Exploring a nanobody interface with a YbaB/EbfC protein

The target is a nucleoid-associated protein of the YbaB/EbfC family from Katanobacteria, possibly a single domain of it: MFEQMKQLNDLRKQGQKLKSEMERISVEVSEGDVRIKIRGDQEIEEITVDGEKRDDLKKALNKAIKESQKEVSKKLSGMLMDMKVPGL

The starting binder is a 120-residue nanobody: EVQLVESGGGLVQPGGSLRLSCTTSTSLLDFLYLGWYRQAPGKQRELVASISRRGSTDYADSMKGRFTISRDNARNTVFLEMNNLTTEDTAVYYCNALQFILFRGIQDYWGQGTQVTVSS

Predicted complex (target, then binder):
């Protein structure tokens, strides 16, 4: 009981730590007239085209990225459970 | 967004039985673990039972033999069957899910809880 609960709590702590580290990473890139600011968790914070914010592109791309991450994560979770890696 | 909704709590007499349900807004296979926790007044939240993505179950020692966790993947529902209840089982019961998301880590989801009260 204590050992299993400790393992689940450790998994939660490690997951929150990873989440925090990914959210703190920020990268800004420019390609031509397009500027993109993106976090380590791949959340797009800003897209500008010719100096104008494009919240429509930001919303659409963030949705696509989240769906891609979700689908990849389903496959990785299955593979990790098959490899007997706890909590991943 | 993932939502967990518990139901089935209520007032029950000592020695009675109760079945809790937790319905998720997404497939149960999206999660590494699903589980039931409980919190009595003035106490810390404690694990009651867990079920892994593969269906492996585990229970807190005090709940073994009395409680059964199960799931229905087609209905996105996790159950907790509780038997031989005593007043010490009085608590708010929470559904919990752990999900791994690449680049985002472990996502920890909780329902709002359902009250179970064991009293004559």
């Amino acid at each position: 009981m204590f050992e299993q609960m400790k393992q689940l709590n450790d998994l939660r702590k490690q997951g929150q730590k990873l989440k925090s580290e990914m959210e703190r990473i920020s990268v800004e890139v420019s390609e031509g007239d397009v500027r993109i600011k993106i976090r380590g968790d791949q959340e797009i914070e800003e897209i500008t085209v010719d100096g104008e914010k494009r919240d429509d592109l930001k919303k659409a791309l963030n949705k696509a990225i989240k769906e891609s991450q979700k689908e990849v994560s389903k496959k990785l979770s299955g593979m990790l459970m098959d490899m007997k890696v706890p909590g991943l | 967004e993932v939502q967990l909704v518990e139901s089935g709590g209520g007032l029950v007499q000592p020695g009675g039985s109760l079945r809790l349900s937790c319905t998720t807004s997404t497939s149960l296979l999206d999660f590494l673990y699903l589980g039931w926790y409980r919190q009595a007044p003035g106490k810390q939240r404690e694990l009651v039972a867990s079920i892994s993505r593969r269906g492996s179950t585990d229970y807190a020692d005090s709940m073994k033999g009395r409680f059964t966790i199960s799931r229905d993947n087609a209905r996105n529902t996790v159950f907790l069957e509780m038997n031989n209840l005593t007043t010490e089982d009085t608590a708010v019961y929470y559904c919990n899910a752990l999900q791994f998301i690449l680049f985002r880590g472990i996502q920890d989801y909780w329902g709002q809880g359902t009250q179970v009260t064991v009293s004559s």

The site is mostly helical. It mixes greasy target residues such as L8, L76 and M81 with charged ones such as R12, D41 and E43. Numbering runs sequentially along each chain, with no antibody scheme.

The structures are computed, and each change in binding reflects how a model judges the predicted interface, with nothing measured. Every design makes substitutions in the nanobody's parent sequence, the best found so far.

What do D30Y and L32Q do in CDR1?

Prediction: The design ranks worse, with no reliable binding pose. In the parent, D30 forms a salt bridge with target K74, and L32 rests against target S77 and M81. Losing either the charge or the greasy side chain could be responsible.

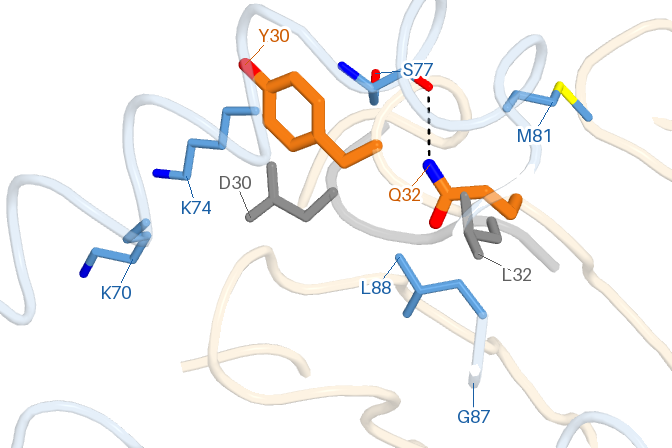
D30Y and L32Q near target K74, S77 and M81, with old side chains gray, new ones orange and target residues blue. In every panel, a dashed line is a polar contact in that particular model; the text counts only contacts that most of the models share.

How does Q107E fare in CDR3?

Prediction: The ranking hardly moves. Q107 only grazes target K19, and although glutamate could pair with that lysine, it makes no lasting contact. The parent stays.

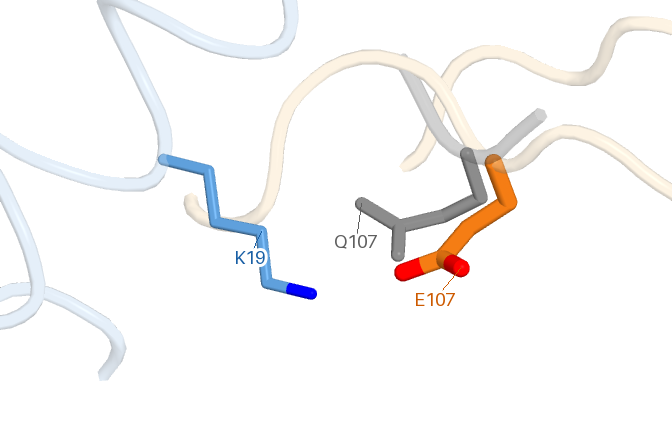
Q107E beside target K19.

What about L98A with F103Y, both in CDR3?

Prediction: This pair ranks worse, and the model cannot place it confidently. L98 lies against target R12, and F103 against target D41 and Q42. Alanine removes packing surface while tyrosine adds a hydroxyl, and their effects cannot be separated.

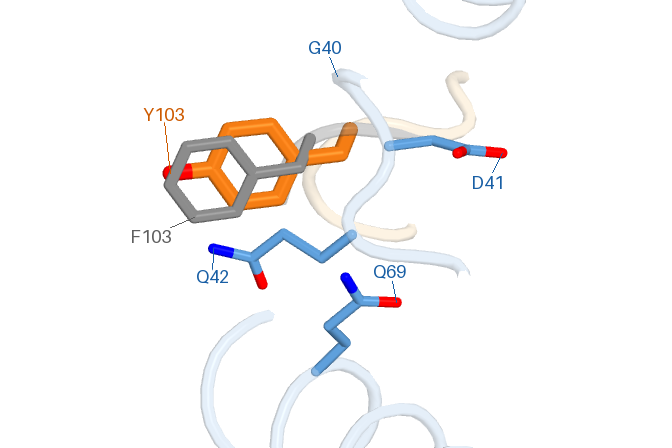
F103Y near target D41 and Q42.

What happens with S56N and D58L in CDR2?

Prediction: The design ranks better and becomes the parent sequence. Position 56 has no steady target contact before or after. Position 58 trades a hydrogen bond to target Q4 for packing against both Q4 and M5, while framework L47 loses target L8. Leucine plausibly suits the greasy methionine, though neither substitution is tested alone.

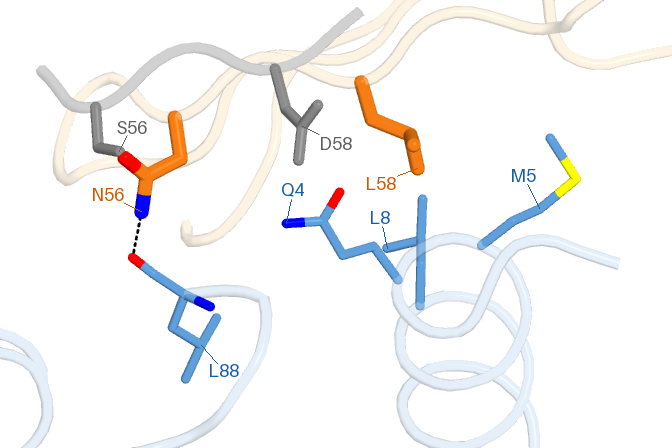
S56N and D58L near target Q4, M5 and L8.

How do L29Y in CDR1 and R53S in CDR2 compare?

Prediction: They rank level with the parent and are dropped. Y29 brushes target K74 where leucine had no steady contact, and S53 gives up most of arginine's packing on target M81. Binder D30 gains a salt bridge to target K70, but Y33 loses target G87 and L88, so the changes may offset.

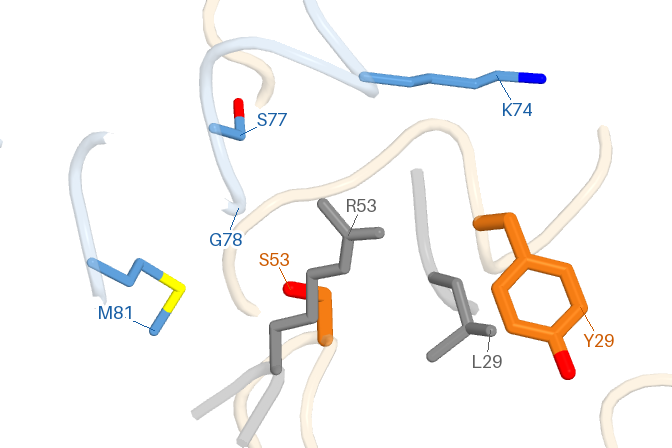
L29Y and R53S near target K74 and M81.

What follows from L32I and Y33R in CDR1?

Prediction: There is no real change in rank, and the parent stays. Position 32 shifts from target S77 to L88. R33 loses tyrosine's packing on target L11, G87 and L88 but retains L8 and the hydrogen bond to G87's backbone. The aromatic ring seems dispensable here.

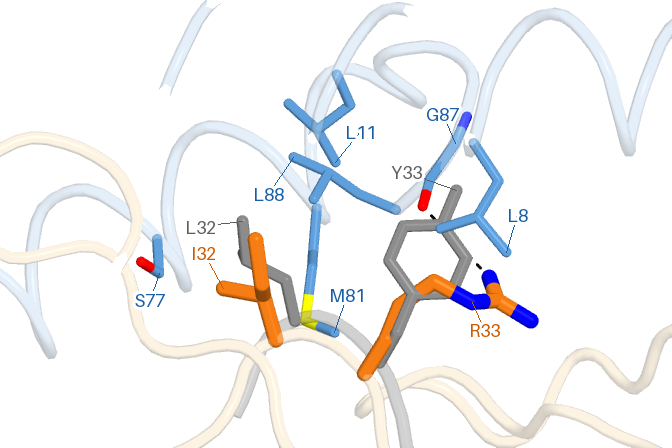
L32I and Y33R near target L8, S77, G87 and L88.

What does L98G do alone?

Prediction: It ranks worse, leaving the pose uncertain. Glycine removes the side chain that lies against target R12 and makes the backbone more flexible. Together with the earlier alanine design, this suggests that leucine's bulk matters.

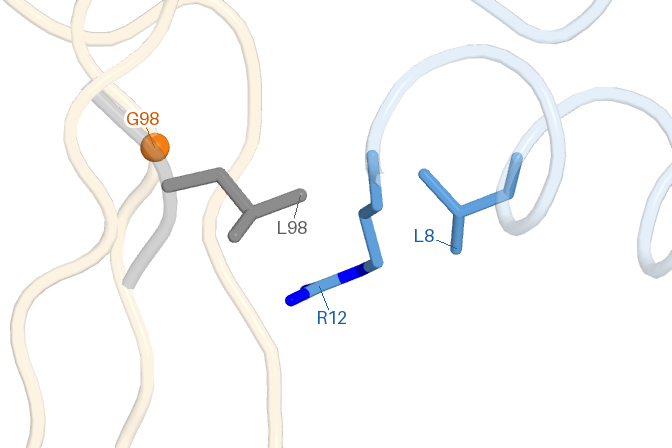
L98G near target L8 and R12.

And R53S alone?

Prediction: The ranking is essentially unchanged, so R53 stays. Serine barely reaches target M81, which suggests that arginine's packing there contributes little.

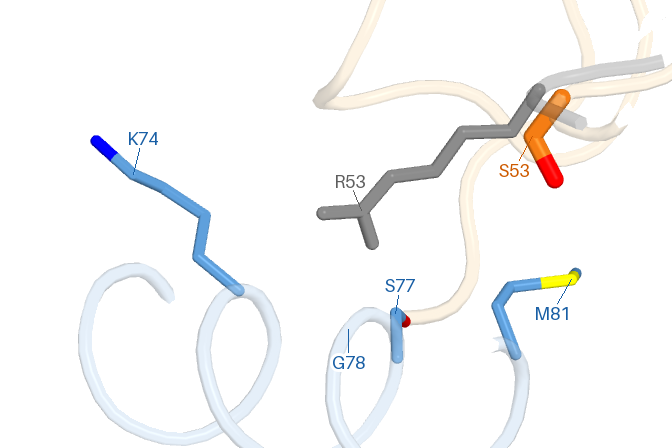
R53S near target S77 and M81.

How does R53F fare with L58D?

Prediction: This design ties with the parent and is set aside. F53 packs against target G78 as well as M81, while D58 keeps target Q4 but loses M5. The ring may compensate for the lost leucine, or position 58 may matter less than it first appeared.

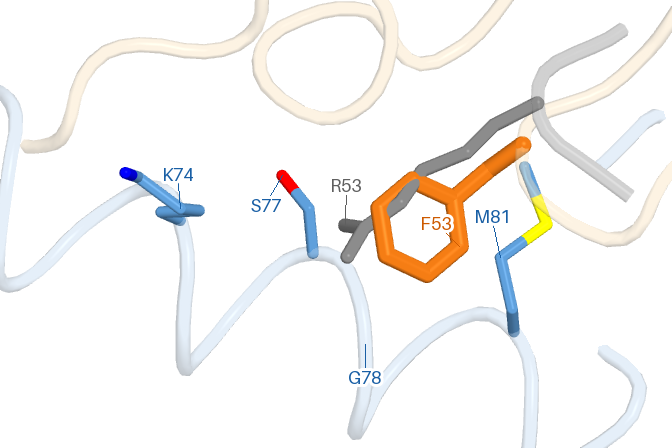
R53F near target G78 and M81.

What about L98K and I106L in CDR3?

Prediction: The pair ranks far worse, without a dependable pose. Lysine puts a positive charge where L98 meets target R12, inviting repulsion. I106 packs against target G15 and shares a backbone hydrogen bond with it, a close fit that leucine's different branching might disturb.

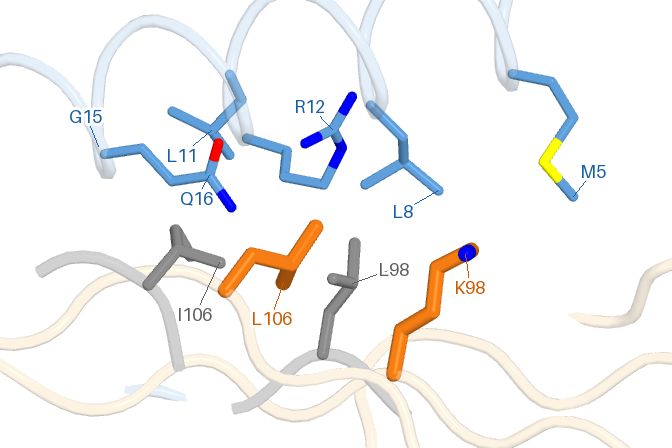
L98K and I106L near target R12 and G15.

What comes of F103H and R104K in CDR3?

Prediction: They rank worse, and no convincing complex emerges. R104 forms salt bridges with target D41 and E43 and a hydrogen bond with target Q69. Lysine keeps the charge but lacks arginine's broad hydrogen-bonding tip. Histidine also makes the neighboring ring, which lies on target D41 and Q42, more polar, so either could be the cause.

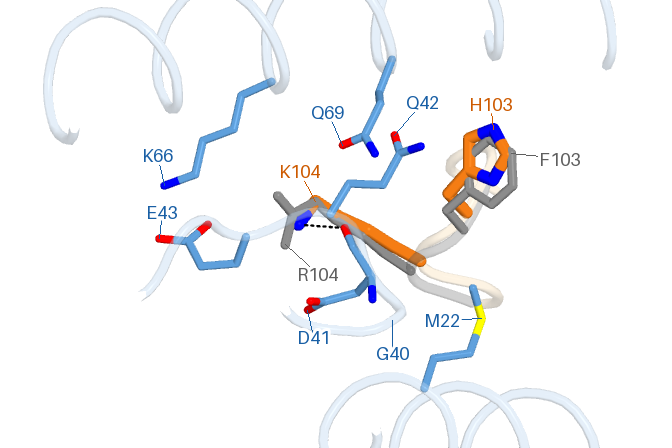
F103H and R104K near target D41, Q42, E43 and Q69.

How do S52Y and R54I play out in CDR2?

Prediction: A worse ranking results, with the nanobody's placement unresolved. R54 packs on target M81 and hydrogen-bonds to its backbone, a bond isoleucine's side chain cannot make. Tyrosine may also be too large where S52 just reaches target L88.

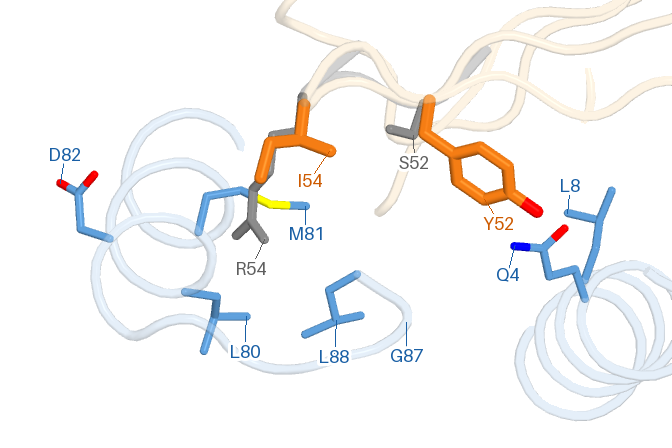
S52Y and R54I near target M81 and L88.

What do R53Y and G105Y do together?

Prediction: The design ranks far worse and yields no trustworthy pose. R53 lies on target M81, while CDR3's G105 sits lightly against target G15 and L18. Position 53 has tolerated serine and phenylalanine, so crowding at 105 is the likelier explanation, though it is not isolated.

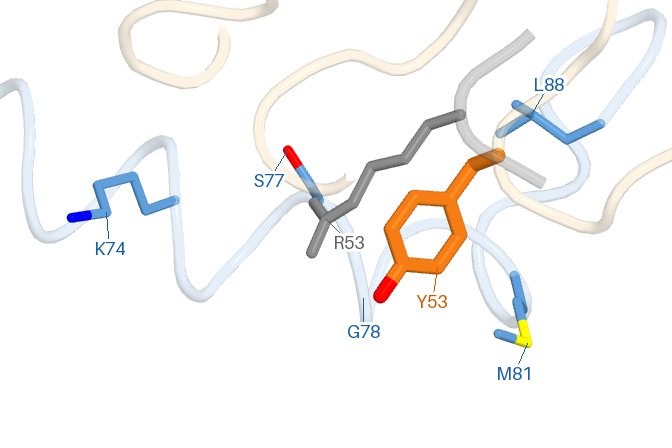
R53Y near target G78 and M81.

What about L29Y with Y33M in CDR1?

Prediction: This design ranks far better and is the new parent sequence. Y29 again just brushes target K74. M33 gives up target L11 and G87, keeps L8 and L88, and adds M81. Binder D30 gains a salt bridge to target K70, N56 packs on target L88, and R54 moves its hydrogen bond from the backbone of target M81 to that of L88.

Flexible methionine may fit this greasy patch better than a rigid ring. L29Y brought no gain when paired with R53S, which points toward Y33M without proving it.

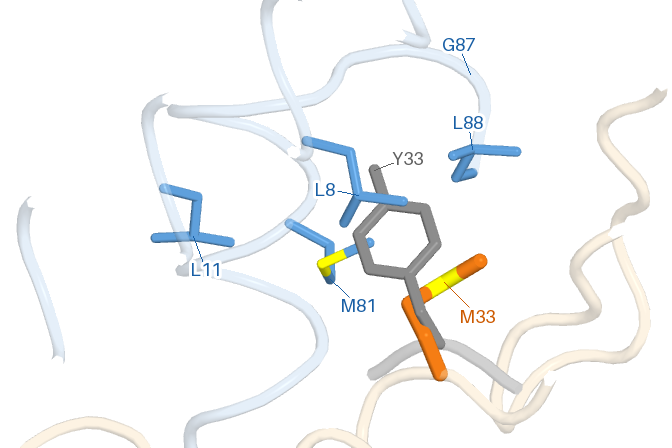
Y33M near target L8, M81 and L88.

How does F100W fare in CDR3?

Prediction: It ranks better and is carried forward. Phenylalanine packs on target S73 and L80, and tryptophan adds L76 and S77. The larger ring probably covers this helix more fully, outweighing small losses elsewhere, such as binder L102's contact with target L76.

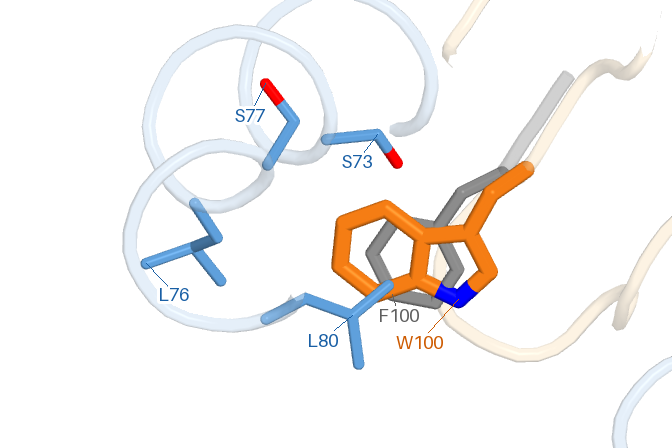
F100W against target S73, L76, S77 and L80.

What happens with R53T and L102V?

Prediction: The design ranks about the same, leaving the parent in place. T53 loses arginine's hydrogen bond to target S77. In CDR3, V102 adds packing on target Q69 and V72 and preserves the backbone hydrogen bond to target S73, which needs no particular side chain.

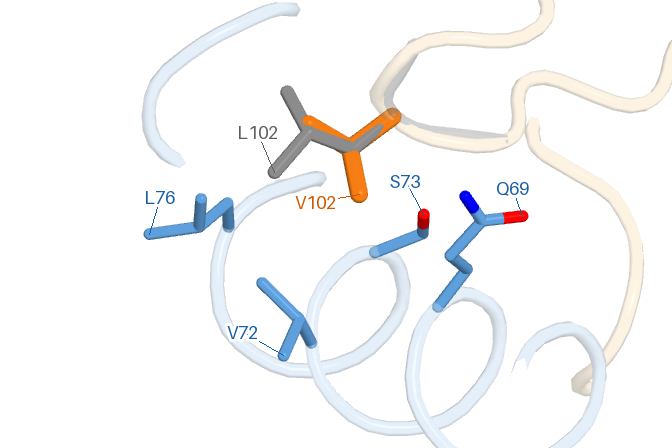
L102V near target Q69, V72 and S73.

And R54P with F103E?

Prediction: These rank far worse, with no settled pose. Proline removes R54's salt bridge to target D82 and its hydrogen bond to target L88's backbone, and may distort CDR2. F103 only skims the target here, but glutamate would bring a negative charge near target D41.

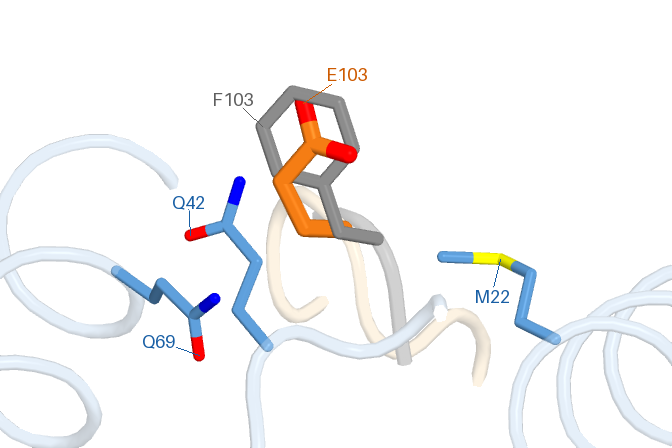
F103E near target M22, Q42 and Q69.

What is the effect of G105Y with I106H?

Prediction: The pair ranks far worse, and the model finds no clear way to dock it. G105 lies close to target G15, L18 and K19, probably leaving little room for tyrosine. Histidine replaces an isoleucine that packs on target L11, R12 and G15, so that stretch of CDR3 also becomes more polar.

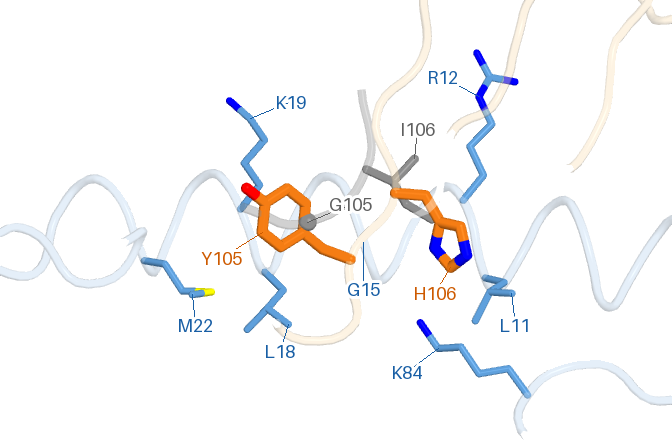
G105Y and I106H near target L11, R12, G15 and L18.

The best design overall carries L29Y, Y33M, S56N, D58L and F100W. It ranks far better than the start and has a confidently predicted interface, although whether it really binds is unknown.

Its sequence is: EVQLVESGGGLVQPGGSLRLSCTTSTSLYDFLMLGWYRQAPGKQRELVASISRRGNTLYADSMKGRFTISRDNARNTVFLEMNNLTTEDTAVYYCNALQWILFRGIQDYWGQGTQVTVSS

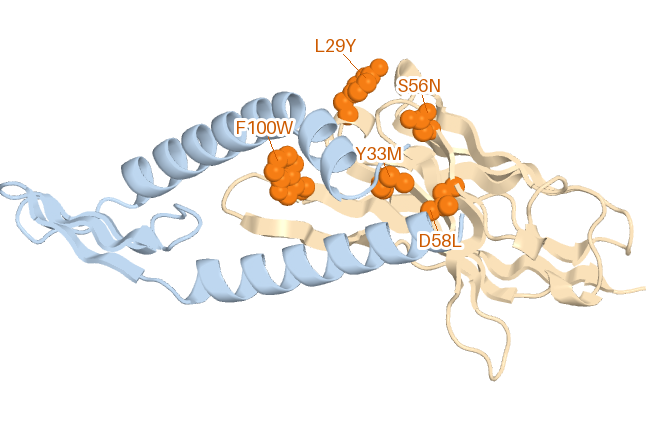
The final complex, with the target pale blue, the binder pale orange and side chains that differ from the start as orange spheres.

For this target, the predictions favor hydrophobic side chains fitted to the helices. Tryptophan at binder position 100, spanning target S73 to L80, is the one gain traced to a single substitution. Methionine at 33, against target L8, M81 and L88, and leucine at 58, against target M5, each arrive with a partner, and the case for leucine is weaker.

The predictions also favor preserving the contacts around target R12, where binder L98 and I106 pack, Y37 and N96 form hydrogen bonds, and D108 makes a salt bridge. Complementary charges complete the interface: binder R104 with target D41 and E43, R54 with target D82, and D30 with target K70 and K74. Most of this evidence comes from modelled contacts or paired substitutions.

Binder positions 53, 102 and 107 appear tolerant of the changes tried. The predictions argue against shrinking L98 or making it positive, placing a bulky ring at G105, or replacing R54, F103, R104 or I106, although only the loss from L98G is shown in isolation.